# Reading a Minibinder Interface, Change by Change

The target is an AraC effector-binding domain-containing protein from *Filomicrobium*; the binder is a 69-residue minibinder.

Target sequence: MSVGLVYLRPKQITCTRVSGNGTVAARTAWQRIEAWLQRNAISGLVTTRYGLEFGPAMTESYHGNSYIACVEIDGIRKLPPLDDCPFDRLPGGAFARSRFVGPCAEISAAFASIQSHLAGTNHYAADRSRPLITIFLDPPDFSAPTTVKTDLLIPVATQSRNAA

Starting binder sequence: MSKYTEEQKPKLHLFYLAAKQYGDNEKKEVRRIVKEASKIKGISLKEIRKLYKKFSKADEKEFQKWLNQ

Modelled complex:
């Protein structure tokens, strides 16, 4: 498992949020946004697909315990309405990045493995104020055991060492 | 002996990654990342501004070589 550091710029996106976690929420979110893309004949303008996961520990200040399907669309100035679109900018910053190749249902376990790897270093820690991000290099498919290529991004910050 | 402390190095690494992402025409974003980097203890704002210009043009191999000199 190879884990590197990357910086992701905030980007203009369109998104839809589904409450809950796991495969059902992710599948529902992707079905909704893909249907919207098809209905508006703009699927060919999508440059990047992102999945955002806001964990239960983030419930108070934002979209905790939810999955958000996001698309970056080139060349579109005004988009038709999409249900449950809580924001229009991808949260950026520093991330630990690892390539994952496997079924979408295994993405959660893959994130857990990356988090364990990070816990083995003393310089960086997970930043719990930002979501986990999946960049889909192949189309997301949460309905089947289809292997997809993804980049898995865990937000990070520098870890302060205590003087005590 | 390295020029930078072990506490400074991870912070400079994150600053380098950010510096690679913005161009000179994105002045608001550049000011934000420079201001954040200026909080690194023991490195002046004047030095941070010089590092931004160097880092924004350096590849990862050049950055790591420089950081560990």
């Amino acid at each position: 498992m190879s884990v590197g550091l990357v910086y992701l710029r905030p980007k203009q996106i369109t998104c839809t949020r589904v409450s809950g976690n796991g495969t059902v929420a992710a599948r529902t979110a992707w079905q909704r946004i893909e249907a919207w893309l098809q209905r508006n004949a703009i699927s060919g303008l999508v440059t990047t697909r992102y999945g955002l996961e806001f964990g239960p520990a983030m419930t108070e200040s934002y979209h905790g315990n939810s999955y958000i399907a996001c698309v970056e669309i080139d060349g579109i100035r005004k988009l038709p309405p999409l249900d449950d679109c809580p924001f229009d900018r991808l949260p950026g910053g520093a991330f630990a990045r690892s390539r994952f190749v496997g079924p979408c249902a295994e993405i959660s376990a893959a994130f857990a493995s990356i988090q364990s790897h990070l816990a083995g270093t003393n310089h960086y820690a997970a930043d719990r104020s930002r979501p986990l991000i999946t960049i889909f290099l192949d189309p997301p498919d949460f309905s089947a055991p289809t292997t997809v290529k993804t980049d898995l991004l865990i937000p990070v910050a520098t870890q302060s060492r205590n003087a005590a | 002996m390295s020029k930078y402390t072990e506490e400074q190095k991870p912070k400079l690494h994150l600053f380098y990654l950010a510096a690679k992402q913005y161009g000179d025409n994105e002045k608001k974003e550049v000011r934000r990342i420079v201001k954040e980097a200026s909080k690194i203890k023991g490195i002046s704002l004047k030095e941070i501004r010089k590092l931004y210009k160097k880092f924004s043009k350096a590849d990862e191999k050049e950055f790591q070589k420089w950081l560990n000199q």

Every structure and every outcome below is computed, not measured, so statements about binding are predictions rather than experimental findings.

The site on the target combines strand residues L5, V6, Y7, A94, Y124, A157 and T158, loop residues R9, P10, R89 and H123, and helix residues S160 and R161. It therefore offers greasy and aromatic surface along with positive charge. The binder meets it mainly through its first helix, with P10, K11, H13 and L14 near the target's Y124 and T158 end, L17 and A18 over L5 and Y7, and Q21 and Y22 near Y7 and R9. E26, in the loop after that helix, pairs with the target's R9, and R32 on the second helix hydrogen-bonds to Y7.

## 1. E6->A / K11->R

What happens when binder E6, a loop residue only grazing the target's H123, becomes alanine while K11, on the first helix against the target's T158, becomes arginine? Predicted binding is weaker, so the parent sequence stays as it was. A6 has no lasting contact, and R11 makes only slight contact with T158, Q159, S160 and R161. Arginine keeps lysine's positive charge, which probably sits poorly near the target's own R161, but the two changes are not separated here.

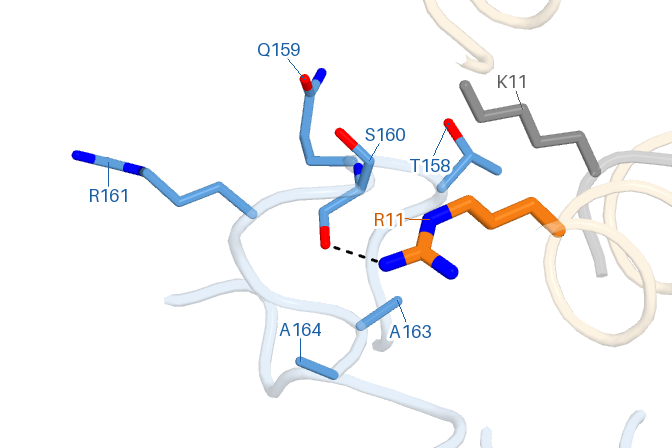
Close-up of K11->R, with the old side chain in gray, the new one in orange and target residues T158, Q159, S160, R161, A163 and A164 in blue. Here and below, any dashes link polar atoms that lie close in one sampled model; the text counts only contacts that most of the models share.

## 2. P10->W

Binder P10, on the first helix, rests on the target's H123 and Y124, and its backbone hydrogen-bonds to Y124. Can a large aromatic ring take its place? The change is predicted to be damaging, and the parent sequence is kept. The model does not settle on a reliable placement for W10, so its contacts cannot be read. Tryptophan is far bulkier than proline, and a likely reason is that the space here suits a compact residue.

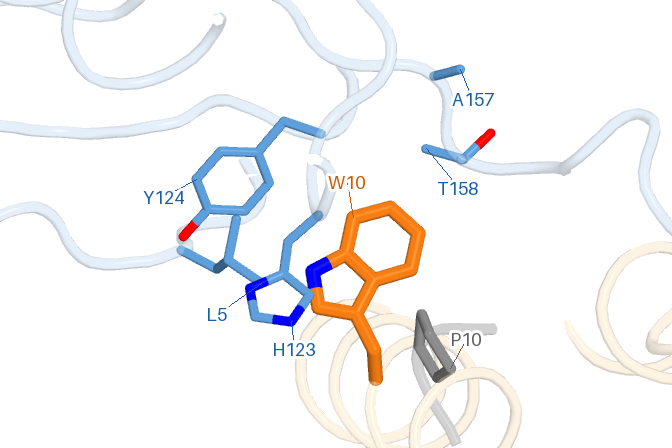
Close-up of P10->W with target residues L5, H123, Y124, A157 and T158.

## 3. Q21->D

Binder Q21 lies further along the first helix, against the target's Y7 and R9, with a backbone hydrogen bond to R9. Does a negative charge help beside that arginine? Not in this form: predicted binding is weaker, and Q21 remains. D21 keeps the old contacts and even adds a salt bridge with R9, so the contacts do not explain the loss. A gained charge pair is evidently no guarantee of a better prediction.

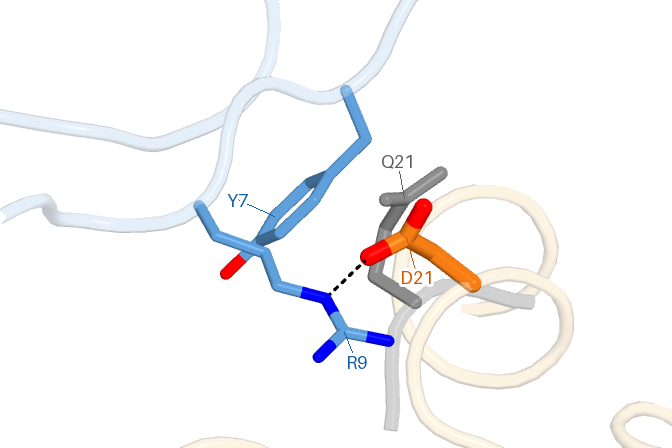
Close-up of Q21->D with target residues Y7 and R9.

## 4. E26->A

Loop residue E26 of the binder forms a salt bridge with the target's R9. How much does the design depend on it? Very little, it seems: the change is predicted to be tolerated, with binding about level with the parent sequence, which is retained. A26 only brushes R9, and the backbone hydrogen bond from Q21 to R9 disappears as well. Perhaps this charge pair, at the edge of the first helix's contacts, contributes little overall.

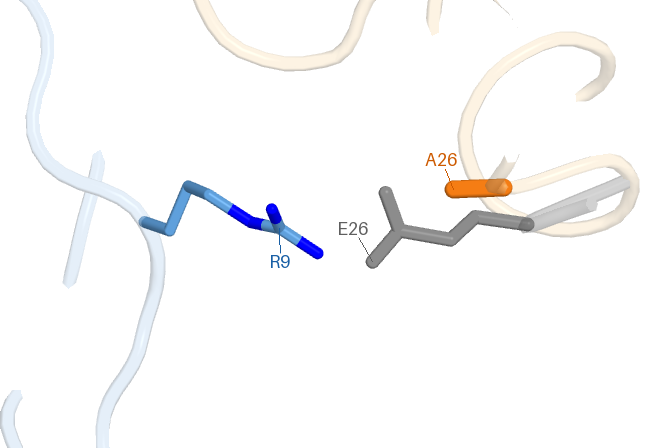
Close-up of E26->A with target residue R9.

## 5. P10->Q

Return to binder P10, packed on the target's H123 and Y124. If tryptophan is too large, does a smaller, polar glutamine serve? Predicted binding is again weaker, and proline stays. Q10 has no dependable modelled position, so no contacts can be credited to it. Glutamine gives up proline's compact, nonpolar ring for a flexible polar chain, which may suit the packing against H123 and Y124 less well.

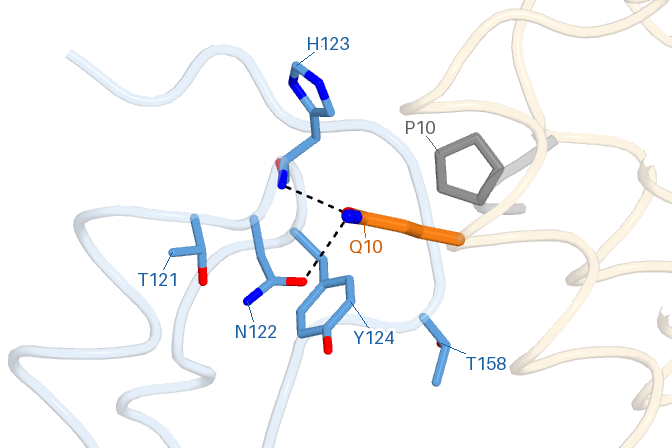
Close-up of P10->Q with target residues T121, N122, H123, Y124 and T158.

## 6. L17->M

Binder L17, in the middle of the first helix, packs on the target's L5. Is methionine, also nonpolar and similar in size, an equal substitute? It is predicted to be damaging, and the parent sequence does not change. The model is unsure where M17 sits. Methionine's longer, more flexible chain may fill the space beside L5 less well than leucine's branched one, though that is only an inference.

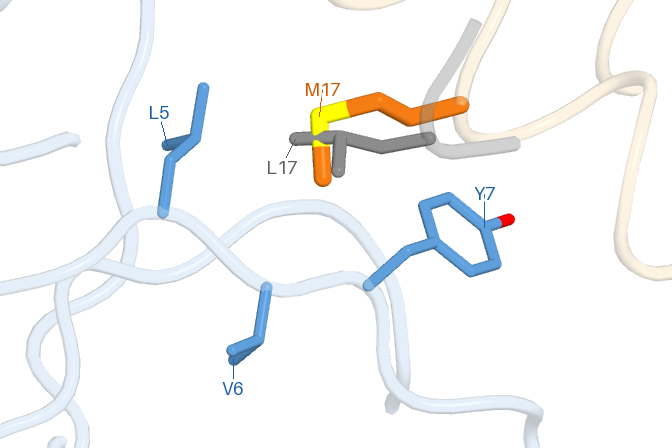
Close-up of L17->M with target residues L5, V6 and Y7.

## 7. L17->K / Y22->K

Now two lysines arrive on the first helix. L17 packs on the target's L5, while Y22 packs on Y7 and R9 and hydrogen-bonds to Y7. Can the site accept both? Predicted binding is much weaker, and neither change is carried forward. No trustworthy arrangement emerges for either lysine. The pair places charge near greasy L5 and more positive charge near R9, both unfavorable on simple grounds, but the trial cannot divide the blame.

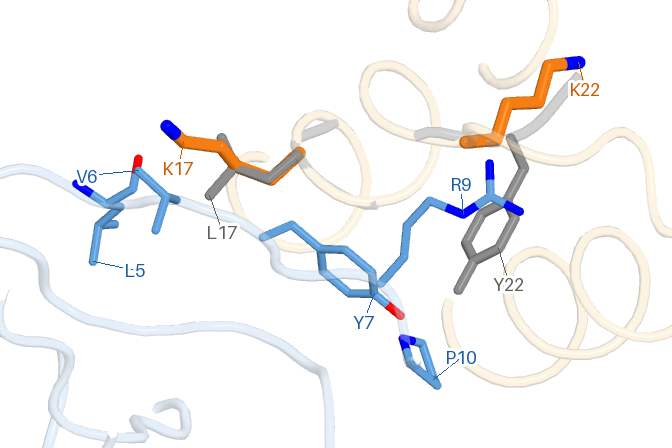
Close-up of Y22->K and L17->K, laid onto the earlier design's pose, with target residues L5, V6, Y7, R9 and P10.

## 8. E6->L / Y22->R

What if the loop residue E6, which just reaches the target's H123, turns greasy, and Y22, seated on Y7 and R9, becomes arginine? The combination is predicted to be severely damaging, and the parent sequence holds. Neither new side chain has a pose worth interpreting. Arginine at 22 would bring like charge toward the target's R9, a plausible source of trouble, yet E6->L is not tested apart from it.

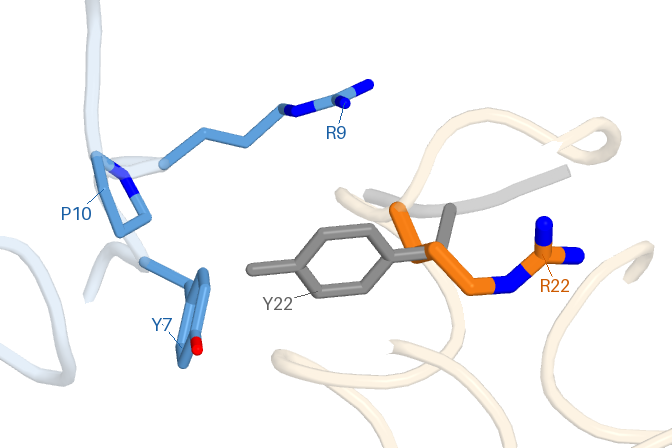
Close-up of Y22->R, laid onto the earlier design's pose, with target residues Y7, R9 and P10.

## 9. Q21->W / E26->W

Aromatic rings can stack on tyrosine and arginine. Do two tryptophans therefore suit this end of the site, replacing Q21, which packs on the target's Y7 and R9, and E26, which pairs with R9? Predicted binding drops sharply, and both original residues remain. The placement of W21 and W26 is too uncertain to describe. Two such bulky side chains may crowd the region, though their separate effects are unknown.

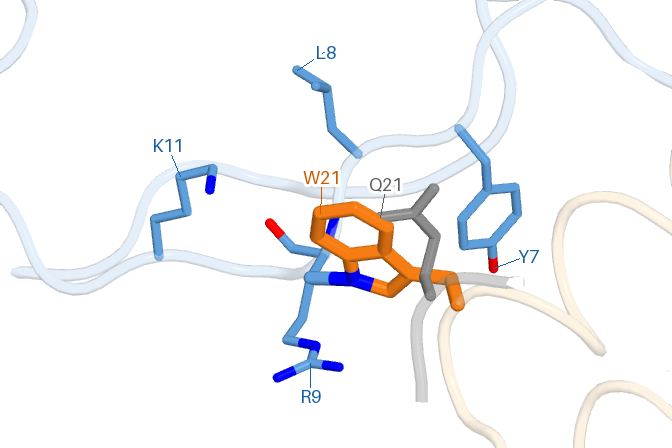
Close-up of Q21->W with target residues Y7, L8, R9 and K11.

## 10. A18->W

Binder A18 is a small residue on the first helix, lying directly against the target's Y7. Is there room for something much larger? A large loss in predicted binding follows, and alanine is retained. The modelled position of W18 is not reliable. The likeliest reason is size: where alanine already touches the target, tryptophan would need space that the close packing may not provide.

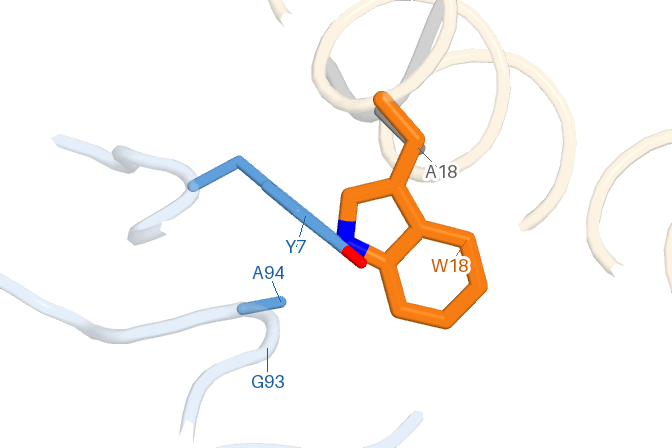
Close-up of A18->W, laid onto the earlier design's pose, with target residues Y7, G93 and A94.

## 11. P10->L / I33->V

Can leucine replace binder P10 on the target's H123 and Y124, while I33, on the second helix and in light contact with Y7, is trimmed to valine? This pairing is predicted to be highly damaging, and the parent sequence stands. Neither residue is placed with any certainty. Leucine is nonpolar but lacks proline's rigid ring, which may matter at position 10; the share owed to I33->V cannot be told.

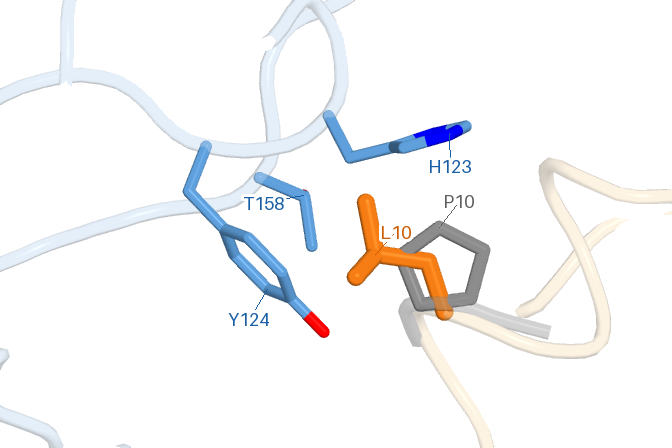
Close-up of P10->L, laid onto the earlier design's pose, with target residues H123, Y124 and T158.

## 12. K11->E

Binder K11 packs on the target's T158, with R161 nearby. What does reversing its charge do? Predicted binding is stronger, and K11->E joins the parent sequence. E11 still packs on T158 and now forms a salt bridge with R161; E36, on the binder's second helix, gains one with R161 too. Opposite charges attract, so a negative side chain plausibly suits this corner better than a positive one.

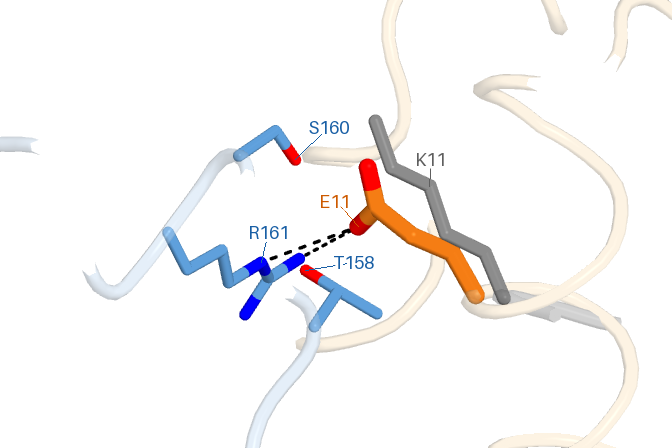
Close-up of K11->E with target residues T158, S160 and R161.

## 13. Q21->E

With E11 in place, consider Q21 again, still on the target's Y7 and R9 with its backbone hydrogen bond to R9. Does glutamate behave as aspartate did? This time the change is predicted to be advantageous, and E21 enters the parent sequence. It keeps those contacts and adds a salt bridge with R9, while P10 loses its backbone hydrogen bond to Y124 and L14 its packing on A94. Aspartate gains the same salt bridge, so charge alone is not the answer; glutamate's greater length may help.

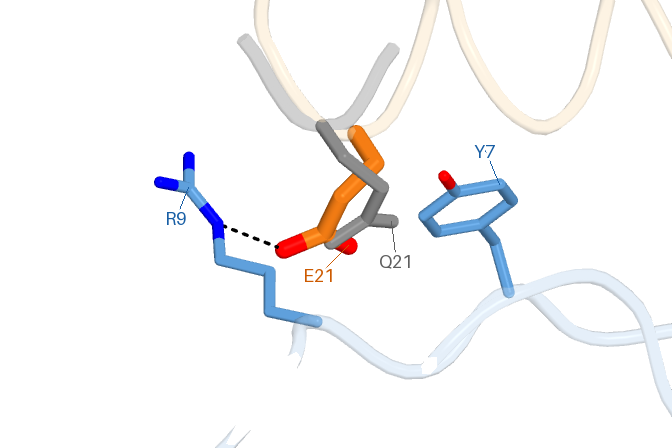
Close-up of Q21->E with target residues Y7 and R9.

## 14. L14->F

Binder L14 packs on the target's Y124, A157 and T158. Would a larger aromatic residue gain from covering more of this greasy patch? Coverage does grow, but predicted binding is weaker, and leucine is kept. F14 packs on A94, Y124, V156, A157 and T158. The contact list does not account for the result; it shows only that touching more residues need not improve the prediction.

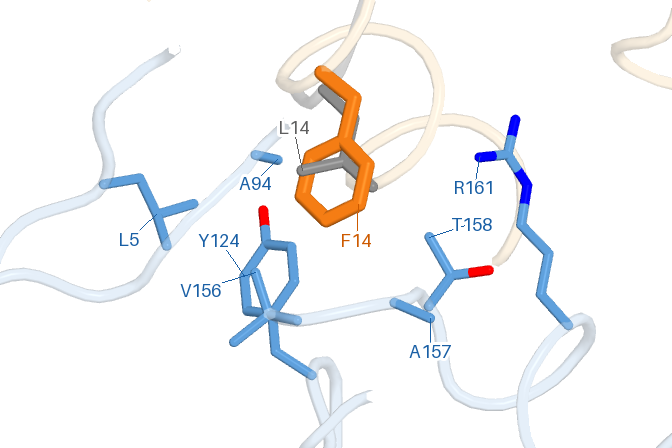
Close-up of L14->F with target residues L5, A94, Y124, V156, A157, T158 and R161.

## 15. E6->V

The loop residue E6 has only a passing contact with the target's H123. Does valine, small and greasy, do anything useful there? Predicted binding is essentially unchanged, so the parent sequence carries on without it. V6 makes no consistent contact with the target. With so little interaction to lose, the neutral result is unsurprising.

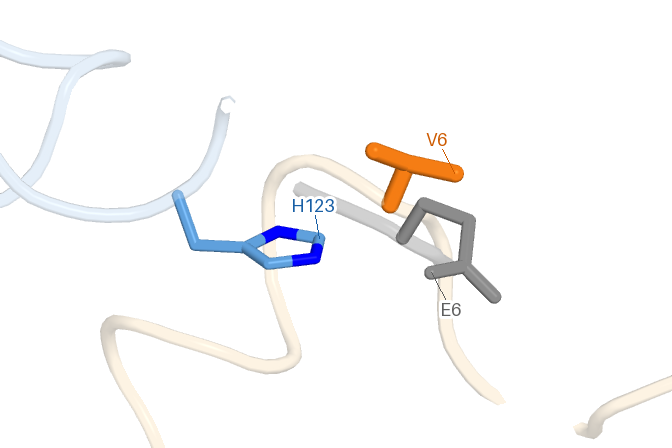
Close-up of E6->V with target residue H123.

## 16. H13->Y / Y22->E

In the parent sequence, binder H13 packs on the target's L5 and hydrogen-bonds to Y124, while Y22 packs on Y7 and R9. What follows from making the first tyrosine and the second glutamate? The pair is predicted to be advantageous, and both changes are adopted. Y13 keeps L5 but loses the bond to Y124. E22 packs on R9 and forms a salt bridge with it, as E21 and E26 give theirs up; E21 also loses its backbone hydrogen bond to R9. Elsewhere, N25 packs on R9, L14 regains A94, and P10 regains its backbone hydrogen bond to Y124. Opposite charge at R9 is a reasonable explanation for E22, but the benefit is not assigned to either change alone.

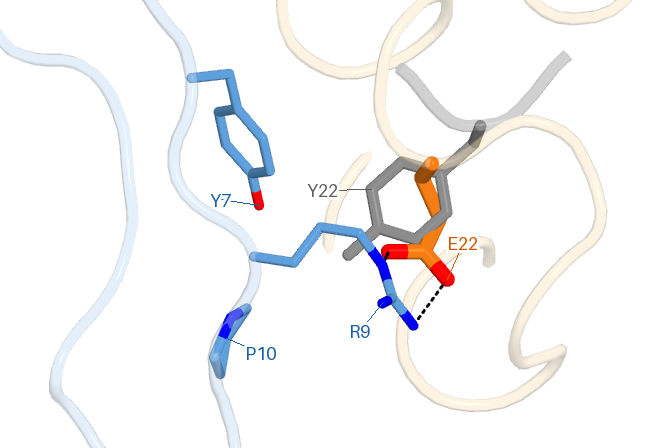
Close-up of Y22->E with target residues Y7, R9 and P10.

## The best design and what the target wants

The best design carries K11->E, Q21->E, H13->Y and Y22->E, and its predicted binding is much stronger than the starting design's.

Final binder sequence: MSKYTEEQKPELYLFYLAAKEEGDNEKKEVRRIVKEASKIKGISLKEIRKLYKKFSKADEKEFQKWLNQ

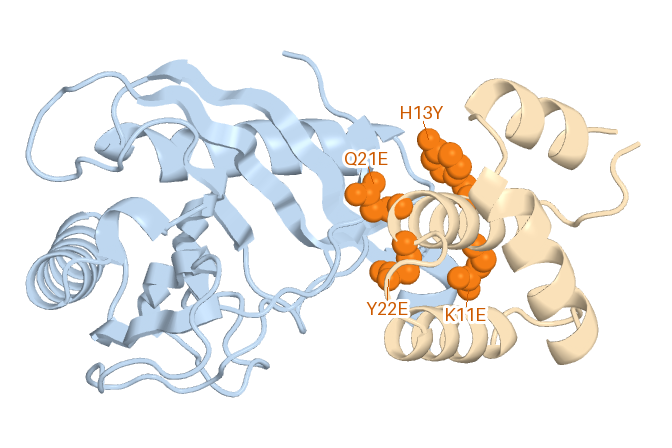
The whole final complex, with the target in pale blue, the binder in pale orange and the side chains that differ from the start as orange spheres.

The predictions favor a first helix that is greasy and compact in its middle and negatively charged toward the target's two arginines. Near R161, position 11 favors glutamate; E36 supports it from the second helix, though position 36 is never varied. Near R9, position 21 favors glutamate over glutamine, while aspartate does worse than glutamine in the earlier parent sequence. Glutamate at 22 belongs to a favorable pair, and lysine or arginine there appears only in strongly unfavorable ones.

Proline is the best residue tried at position 10, leucine at 14 and 17, and alanine at 18. Larger, polar or merely similar replacements at these sites do not improve the prediction, although P10->L and L17->K are tested only in company. Tyrosine at 13 is acceptable within its pair, but its own value is unresolved. Positions 6 and 26 tolerate some trimming: E6->V and E26->A each leave the prediction about level.

What to avoid, then, is added positive charge beside R9 or R161, and a bulky residue where alanine meets Y7. It is also unwise to judge a change by its contacts alone: Q21->D gains a salt bridge and L14->F touches more of the target, yet both are predicted to bind less well.